The target is SirA, the sporulation inhibitor of replication protein from Sinobaca.

Target sequence: MEDVKMIEEEHLQTADRYLLTELLVNTMEQDRSFFLEKTMKLGHFYQELFDVLILRIKQDLHDIKLSLKQQDIRLARSDEAYPGFIVYDIYCCGRHERLHLLKLNMKKRISELLRYYLLDDTSFFDIYYAFK

Starting antibody Fv, with each chain numbered sequentially: VH: QVQLQQSGPGLVKPSQTLSLTCAISGDSITSSNVLWNWIRQSPSRGLEWLGRILYQNTWINDYALSVKSRITINPDTSKNQFSLQLNSVTPEDTAVYYCARLYRSFTSQEIIWGQGTLVTVSS VL: DIQMTQSPSSLSASVGDRVTITCRASQTIELNLAWYQQKPGKAPKLLIYAARVLQSGVPSRFSGSGSGTDFTLTISSLQPEDFATYYCQQSYEGPTFGQGTKVEIK

Backbone model:
């Protein structure tokens, strides 16, 4: 019996985790520069804290990249503009799906992921792929 | 609390496969933020990381380039164990082999080692 | 493959001495550097991770510094229990260890 074949849940979850984790790292690296402004009394301490935190998140990003490679998952950001959304193409196992990710929801989700890293709170994993 | 118990033969002939097992007590092999490693140490060399596995919805493996063509690390979730297989061994593979549990979080890291197994590759 | 080069390969020191061990990576590893202590017949013990963060239960006489390619482990006042071999290890990609530095009693 032939089924209609979609990209499997497991592969979509890996792709989603990669996109979310990469976005968090990029956001934190951009925000890091604000700690060097002259008006911030403890700016160097905040920067050191951020550097250790970014390091820990990048360790996970490395492992997620290995998972993408092992599962033969390729991701490409779409050039097509779609206001309020981030659009990605996911390729896996000869299949293709296009994801439209609401930017406001992504901002909320990277904040929750950051909470996980700051607090060692694994409850984030219960909601990190909420659109399934 | 968490303990790693190694098992496997201490003598292996050249060209054969080295096979070791690491049994985990006090933790689950699918635990979050944990990497399951094999590391060896030879008398004439220092420490050498061989590879690791971790669980994130699926099993991820990462092997040292020097042994990548010969190594396999497998989980056995039903027995809460993980194994090392190293094919086509030579006397240069003689070493003390350790399994190790690495826990990582923002605020801490912790490593717990198995007892070590001396494996001699000799005819 | 990232090579880790430790210096010196061995040193002799007396109790109370300040000891410095260096580790150089063949490419930048950012802060992905750990230091281990190993005594004969035992598994290595983690002292420092993230180049600078002291592991819980490790005496404050141990400290780490550096980033990028050049890293240092310092023991501010050597104690009898510190005579051991010390290893650096990068975790920027697949982990690799330095060749070790043996600290011996003078």
């Amino acid at each position: 019996m032939e089924d209609v074949k979609m990209i499997e849940e497991e592969h979509l979850q890996t792709a989603d985790r990669y996109l979310l984790t990469e976005l968090l790292v990029n956001t934190m690296e951009q925000d890091r520069s604000f700690f060097l402004e002259k008006t911030m009394k403890l700016g160097h301490f905040y920067q050191e804290l951020f550097d250790v935190l970014i390091l820990r998140i990048k360790q996970d990003l490395h492992d997620i990249k290995l998972s993408l490679k092992q599962q033969d998952i390729r991701l490409a950001r779409s050039d097509e503009a779609y206001p309020g959304f981030i659009v990605y193409d996911i390729y896996c196992c000869g299949r293709h799906e296009r994801l439209h990710l609401l930017k406001l929801n992504m901002k909320k989700r990277i904040s929750e992921l950051l909470r996980y890293y700051l607090l060692d709170d694994t409850s984030f994993f219960d909601i990190y792929y909420a659109f399934k | 609390q968490v303990q790693l118990q190694q098992s496997g033969p201490g003598l292996v002939k050249p060209s054969q496969t080295l096979s070791l097992t690491c049994a985990i007590s006090g933790d689950s092999i699918t635990s979050s933020n944990v990497l399951w490693n094999w590391i060896r140490q030879s008398p004439s060399r220092g420490l050498e990381w061989l590879g690791r596995i971790l669980y994130q919805n699926t099993w991820i493996n990462d092997y040292a380039l020097s042994v990548k063509s010969r190594i396999t690390i497998n989980p056995d979730t039903s027995k809460n164990q993980f194994s090392l297989q190293l094919n086509s061994v030579t006397p240069e593979d003689t070493a003390v082999y350790y399994c190790a549990r690495l826990y990582r979080s923002f605020t801490s890291q912790e490593i717990i080692w198995g007892q070590g197994t001396l494996v001699t590759v000799s005819s | 493959d990232i090579q880790m080069t430790q210096s010196p390969s061995s040193l002799s020191a007396s109790v109370g001495d300040r000891v410095t061990i260096t580790c150089r990576a063949s490419q930048t590893i950012e802060l992905n550097l750990a230091w281990y202590q190993q005594k004969p017949g035992k598994a290595p013990k983690l002292l420092i991770y993230a180049a600078r963060v002291l592991q819980s239960g490790v005496p404050s006489r141990f400290s780490g510094s550096g980033s990028g390619t050049d890293f240092t482990l310092t023991i501010s006042s050597l104690q009898p229990e510190d005579f051991a071999t010390y290893y650096c290890q990068q975790s920027y990609e697949g982990p690799t260890f330095g060749q070790g530095t043996k600290v011996e009693i003078k």

All structures and binding outcomes described here are computational predictions, and none has been measured.

## Variant 1: heavy Asn33Glu/Asn57Asp

Heavy Asn33, in CDR-H1, hydrogen-bonds to target Arg56 and Tyr116, while heavy Asn57, in CDR-H2, hydrogen-bonds to target Gln13. Both neutral amides become acids.

The variant is predicted to weaken binding greatly, and the model cannot place it reliably on the target. Asparagine can donate hydrogen bonds as well as accept them, whereas a carboxylate only accepts, so a useful bond may be lost. Either replacement could be responsible.

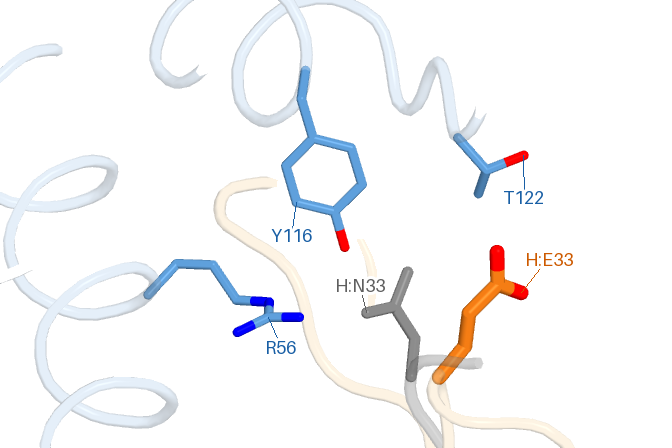
Heavy Asn33Glu is overlaid on the parent pose near target Arg56, Tyr116 and Thr122, with the old side chain gray, the new one orange and target residues blue. Dashes in these pictures mark polar contacts in a single prediction; the text counts only contacts that most of the models share.

## Variant 2: heavy Arg104His and light Leu31Tyr

Heavy Arg104, in CDR-H3, forms a salt bridge with target Asp63 and lies against Gln59 and Arg56. It makes a backbone hydrogen bond to that arginine despite their like charges. Light Leu31, in CDR-L1, rests on target Asp51.

Predicted binding is sharply reduced, and no dependable pose emerges. Histidine is shorter than arginine and mostly uncharged, so it may fail to reach the same partners. The bulkier tyrosine could also crowd its site.

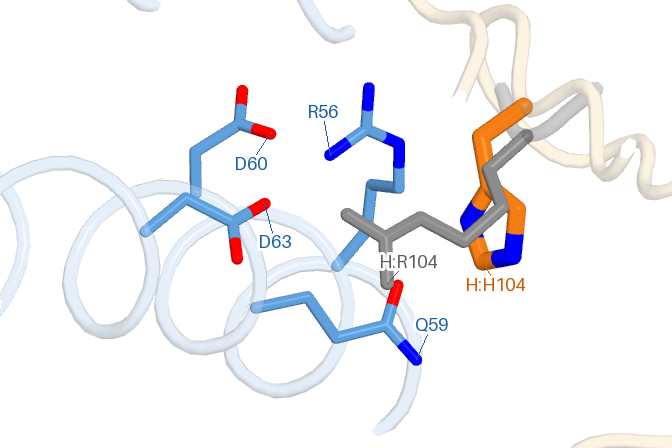
Heavy Arg104His is overlaid on the parent pose beside target Arg56, Gln59, Asp60 and Asp63.

## Variant 3: heavy Gln56Arg/Asn57Gly

In CDR-H2, heavy Gln56 only grazes target Arg17, Asp63 and Ile64. Its neighbor, heavy Asn57, supplies the hydrogen bond to target Gln13.

By the model, this variant is much less likely to bind, and its position on the target is uncertain. Glycine removes the bonding side chain and may loosen the loop, while the new arginine could be repelled by target Arg17.

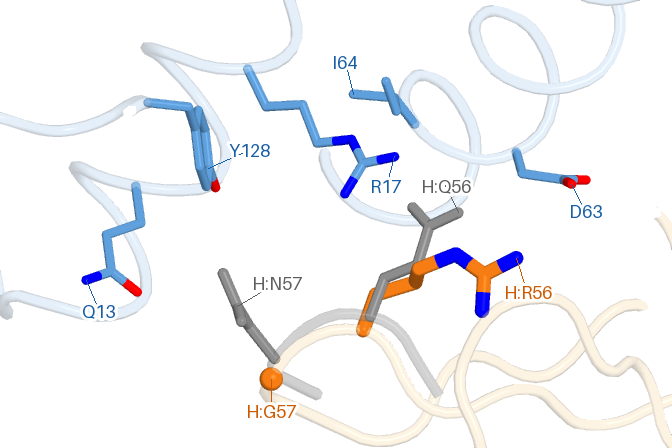
Heavy Gln56Arg/Asn57Gly is overlaid on the parent pose near target Gln13, Arg17, Asp63 and Ile64.

## Variant 4: heavy Ile60Leu/Arg104Lys

Heavy Ile60, in CDR-H2, sits against target Asp63, Leu66 and Ser67. Heavy Arg104 reaches the same aspartate and also touches target Arg56 and Gln59. Both replacements keep the chemical class of the old residue.

The modelled interface deteriorates severely, leaving no trustworthy pose. Shape may matter as much as class here: leucine branches differently from isoleucine, and lysine has arginine's charge without its broad, flat guanidinium group.

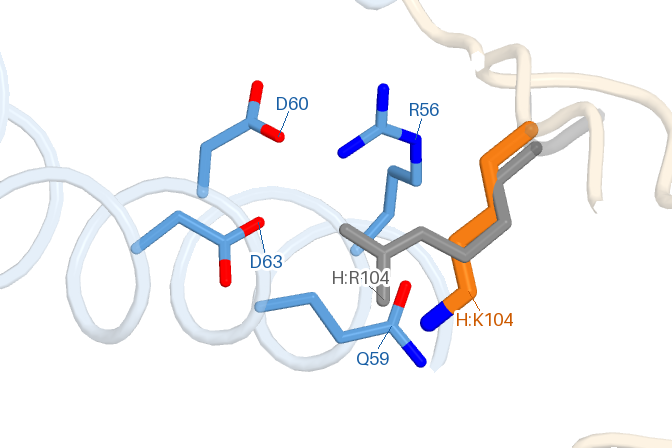
Heavy Arg104Lys is overlaid on the parent pose beside target Arg56, Gln59, Asp60 and Asp63.

## Variant 5: heavy Asn61Phe/Ser105Lys

Heavy Asn61, in CDR-H2, hydrogen-bonds to target Gln70 through both backbone and side chain. Heavy Ser105, in CDR-H3, brushes target Arg56 and Asp120.

The pair is predicted to strengthen binding, and this variant becomes the parent sequence. Heavy Phe61 keeps the backbone bond and lays its ring against Gln70. Heavy Lys105 reaches Asp120, bringing a positive charge toward the acid, although heavy Phe106 loses touch with target Leu118. Either longer side chain could account for the gain.

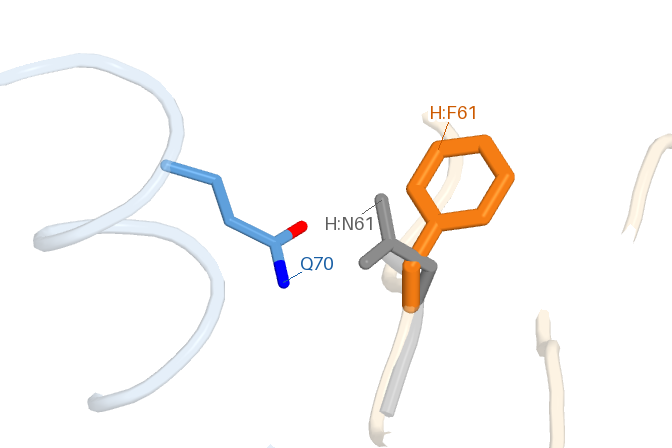
Heavy Asn61Phe is shown with target Gln70.

## Variant 6: heavy Arg52Tyr/Leu54Lys/Arg104Glu

All three old residues meet target Asp63. Heavy Arg52, in CDR-H2, forms a salt bridge with it, heavy Leu54 leans on it, and heavy Arg104 now pairs with both it and target Asp60.

Predicted binding falls steeply, with no reliable pose to inspect. Removing both arginines and placing a glutamate near the aspartates probably turns attraction into repulsion, which the added lysine apparently cannot offset.

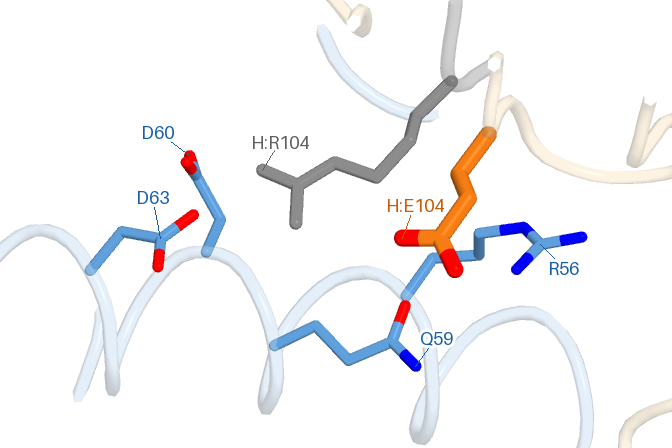
Heavy Arg104Glu is shown with target Arg56, Gln59, Asp60 and Asp63.

## Variant 7: heavy Asn33Tyr/Leu35Asp/Gln109Glu

Heavy Asn33 still hydrogen-bonds to target Arg56 and Tyr116. Neither heavy Leu35, in CDR-H1, nor heavy Gln109, in CDR-H3, has a lasting target contact.

The modelled interface improves, and all three replacements enter the parent sequence. Heavy Tyr33 lies against Tyr116 and hydrogen-bonds to target Asp120, heavy Glu109 forms a salt bridge with Arg56, and heavy Asp35 makes no steady contact.

CDR-H3 also resettles. Heavy Phe106 regains target Leu118 and makes a backbone bond to Arg56, and heavy Thr107 meets target Val52. Heavy Arg104 escapes its close approach to Arg56's charge but loses its salt bridges, so these seem dispensable in this setting. The credit cannot be divided among the replacements.

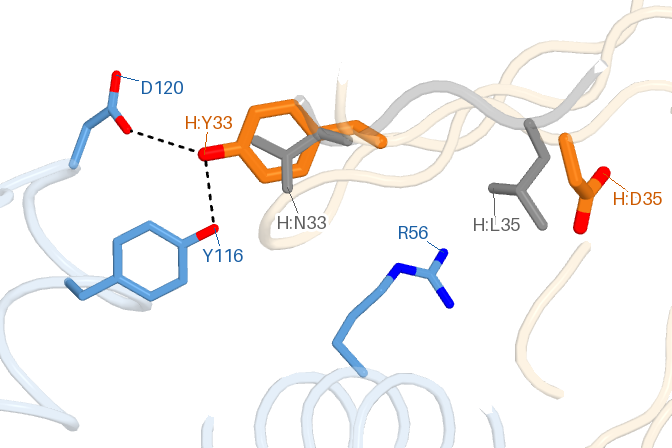
Heavy Asn33Tyr/Leu35Asp is shown with target Arg56, Tyr116 and Asp120.

## Variant 8: heavy Thr107Leu and light Pro95Tyr

Heavy Thr107 touches target Val52 from CDR-H3. Light Pro95, in CDR-L3, has no consistent contact with the target.

This variant is more likely to bind, by the model, and becomes the parent sequence. Heavy Leu107 covers target Leu49 as well as Val52, and heavy Phe106 also contacts Val52. Heavy Lys105 gains a backbone bond to target Arg56, though the charge of heavy Arg104 again comes close to that residue. A larger nonpolar side chain plausibly suits this hydrophobic patch. Light Tyr95 stays off the target, but an indirect contribution remains possible.

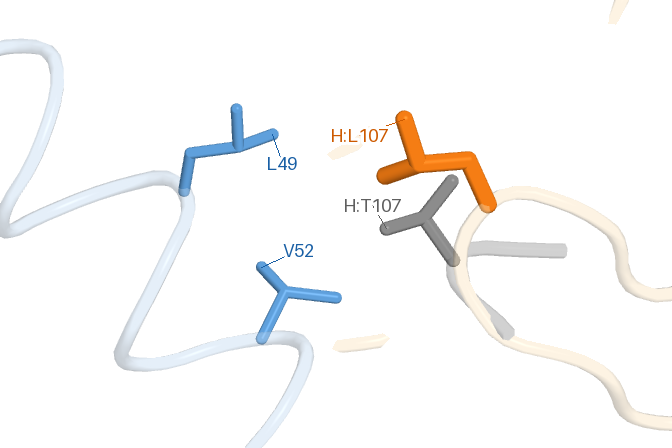
Heavy Thr107Leu is shown with target Leu49 and Val52.

## Variant 9: heavy Leu107Ala and light Tyr49Asp

Heavy Leu107 covers target Leu49 and Val52, and light Tyr49, a framework residue, lies against target Arg56.

Predicted binding is reduced. Light Asp49 forms a salt bridge with Arg56, but heavy Ala107 only skims Val52 and Arg56. Heavy Phe106 leaves Leu49, heavy Arg104 no longer rests on Arg56, and heavy Lys105 loses its backbone bond there. The new charge pair apparently does not repay the lost packing.

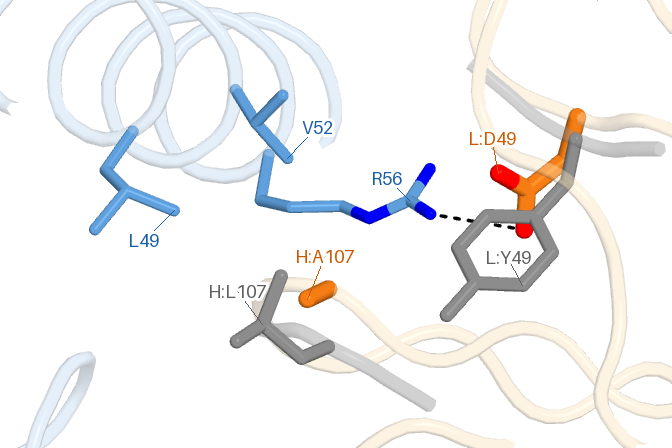
Heavy Leu107Ala and light Tyr49Asp are shown with target Leu49, Val52 and Arg56.

## Variant 10: light Tyr49Asp/Ala50Pro

Light Tyr49, which rests on target Arg56, is now replaced together with light Ala50, a CDR-L2 residue in faint contact with target Leu55.

These replacements are predicted to weaken binding. The salt bridge forms again, light Pro50 meets target Val52 and Leu55, and heavy Lys105 bonds to the backbone of target Tyr117. However, heavy Lys105 and Ser108 lose their backbone bonds to Arg56, and heavy Phe106 leaves target Leu49. Both variants carrying light Asp49 fare worse, suggesting that the tyrosine ring helps hold Arg56 against CDR-H3, though neither tests this alone.

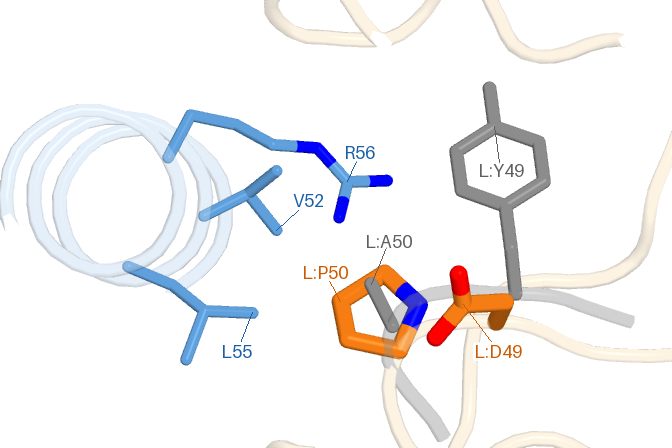
Light Tyr49Asp/Ala50Pro is shown with target Val52, Leu55 and Arg56.

## Variant 11: heavy Arg52Ile and light Ser91Leu

Heavy Arg52 forms its salt bridge with target Asp63, while light Ser91, in CDR-L3, just reaches target Gln59.

The modelled interface deteriorates greatly. Neither new side chain keeps a steady target contact, and heavy Asp35 now lies close to the like-charged Asp63. Heavy Lys105 loses its backbone bond to target Arg56, and heavy Phe106 slips off target Leu49. The arginine may both anchor Asp63 and screen it from the antibody's own acid, although the light replacement could add to the loss.

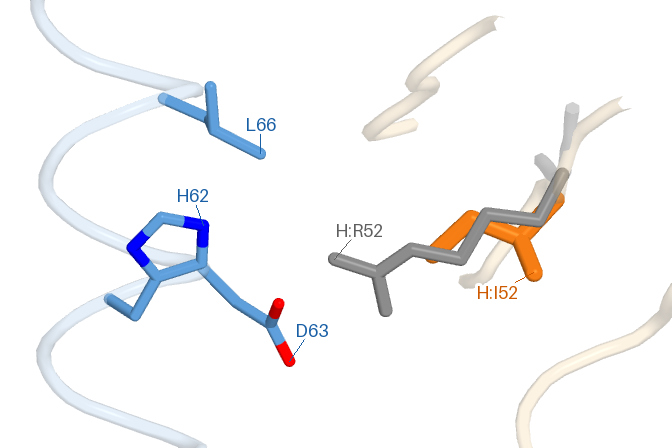
Heavy Arg52Ile is shown with target His62, Asp63 and Leu66.

## Variant 12: heavy Tyr33Lys/Thr58Phe

Heavy Tyr33 lies against target Tyr116 and Asp120 and hydrogen-bonds to the latter. Heavy Thr58, in CDR-H2, makes only glancing contact with target Ser67 and Gln71.

Predicted binding is improved, making this the parent sequence. Heavy Lys33 stays against Tyr116, bonds to its backbone and forms a salt bridge with Asp120. Heavy Phe58 spreads across target Glu10, His11 and Gln71, and heavy Asn57 recovers its bond to target Gln13. Charge pairing and wider coverage may both help. The nearby Asp120 might also explain the poor showing of heavy Glu33 in variant 1.

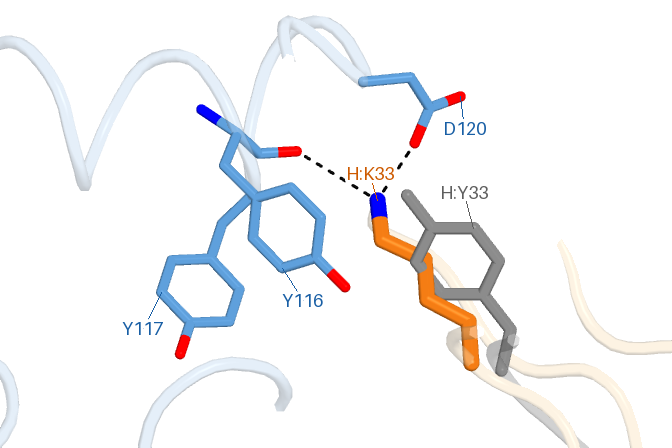
Heavy Tyr33Lys is shown with target Tyr116, Tyr117 and Asp120.

## Variant 13: heavy Lys33Tyr/Ile60Gln/Phe106Met

Heavy Lys33 engages target Tyr116 and Asp120, and heavy Ile60 touches target Asp63, Leu66 and Ser67. Heavy Phe106 sits among target Leu49, Val52, Leu53 and Leu118, with a backbone bond to Arg56.

The model makes this variant far less likely to bind. Heavy Tyr33 hydrogen-bonds to Tyr116 and Asp120 but offers no salt bridge, and heavy Gln60 retains only Ser67. Heavy Met106 keeps Leu53, Leu118 and the backbone bond and adds target Tyr117, but abandons Leu49 and Val52. Heavy Lys105 loses its bond to Arg56, and light Glu93 leaves target His62. Since tyrosine at heavy 33 served in earlier parents, thinner packing at heavy 60 and 106 is the likelier main cause.

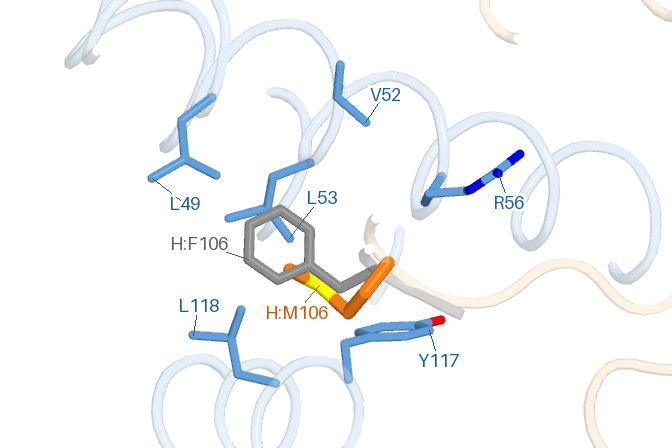
Heavy Phe106Met is shown with target Leu49, Val52, Leu53, Arg56, Tyr117 and Leu118.

## Variant 14: heavy Lys33Asn/Phe58Ile

Heavy Lys33, the partner of target Tyr116 and Asp120, returns to asparagine. Heavy Phe58, which spans target Glu10, His11 and Gln71, becomes a smaller aliphatic residue.

The variant is predicted to weaken binding. Heavy Asn33 bonds only to Tyr116, and heavy Ile58 touches only Gln71. Heavy Trp59 and Lys105 gain bonds to target Gln70 and Tyr116, respectively, but heavy Asn57, Ile60 and Phe106 lose target Gln13, Asp63 and Leu49, in that order. Both new side chains seem too short to cover the same ground.

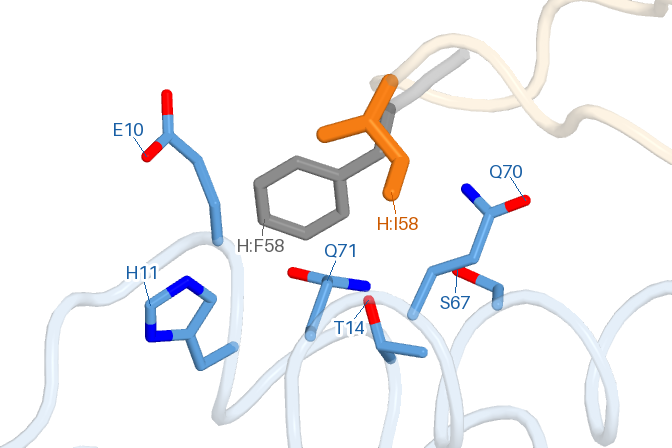
Heavy Phe58Ile is shown with target Glu10, His11, Thr14, Ser67, Gln70 and Gln71.

## Variant 15: heavy Phe61Tyr/Ser108Tyr

Heavy Phe61 now holds target Gln70 by a backbone hydrogen bond alone, and heavy Ser108, in CDR-H3, makes a similar bond to target Arg56.

Predicted binding is essentially unchanged, so the parent sequence stays. Both tyrosines preserve these bonds, although heavy Phe106 loses its own to Arg56. Backbone contacts depend little on side-chain identity, which probably explains the tolerance.

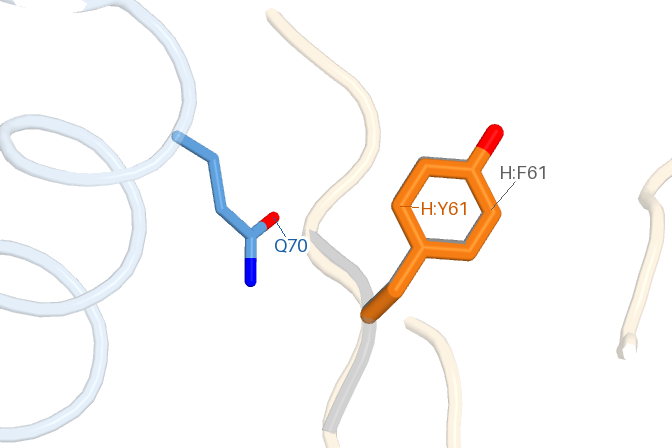
Heavy Phe61Tyr is shown with target Gln70.

## The resulting antibody

The best design is variant 12, carrying heavy Asn33Lys/Leu35Asp/Thr58Phe/Asn61Phe/Ser105Lys/Thr107Leu/Gln109Glu and light Pro95Tyr. Its interface is modelled with confidence, and its predicted binding is greatly improved over the start.

Final sequence: VH: QVQLQQSGPGLVKPSQTLSLTCAISGDSITSSKVDWNWIRQSPSRGLEWLGRILYQNFWIFDYALSVKSRITINPDTSKNQFSLQLNSVTPEDTAVYYCARLYRKFLSEEIIWGQGTLVTVSS VL: DIQMTQSPSSLSASVGDRVTITCRASQTIELNLAWYQQKPGKAPKLLIYAARVLQSGVPSRFSGSGSGTDFTLTISSLQPEDFATYYCQQSYEGYTFGQGTKVEIK

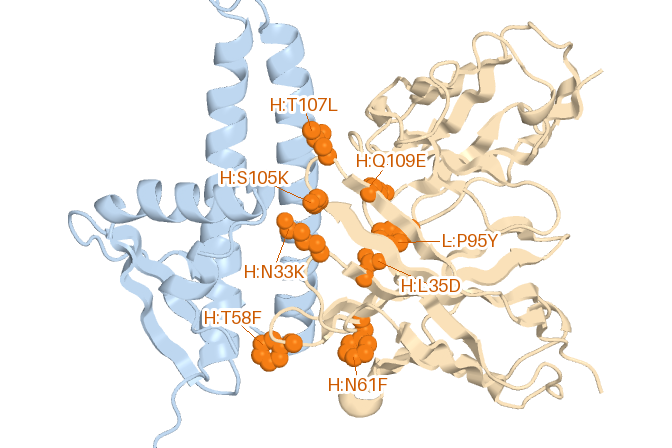
The final complex is shown with the target pale blue, the antibody pale orange and the side chains that differ from the start as orange spheres.

## What SirA asks of a binder

Because replacements always came in groups, these preferences are inferences. The predictions favor large nonpolar side chains, heavy Phe106 and Leu107, on the patch formed by target Leu49, Val52, Leu53 and Leu118. Beside it, target Arg56 is best surrounded by CDR-H3 backbone bonds, the acid of heavy Glu109 and the ring of light Tyr49.

The target's aspartates favor positive partners: heavy Arg52 for Asp63, and heavy Lys33 and Lys105 for Asp120. In CDR-H2, the model prefers an aromatic ring at heavy 58 over target Glu10, His11 and Gln71, asparagine at heavy 57 for Gln13, and isoleucine at heavy 60 against Leu66 and Ser67. Heavy 61 and 108 work mainly through their backbones and tolerate tyrosine.

The predictions disfavor acids facing the target's aspartates, smaller side chains on the hydrophobic patch, and trading light Tyr49 for a salt bridge. They also argue for keeping heavy Arg52 and Arg104, since every variant that replaces either fares far worse.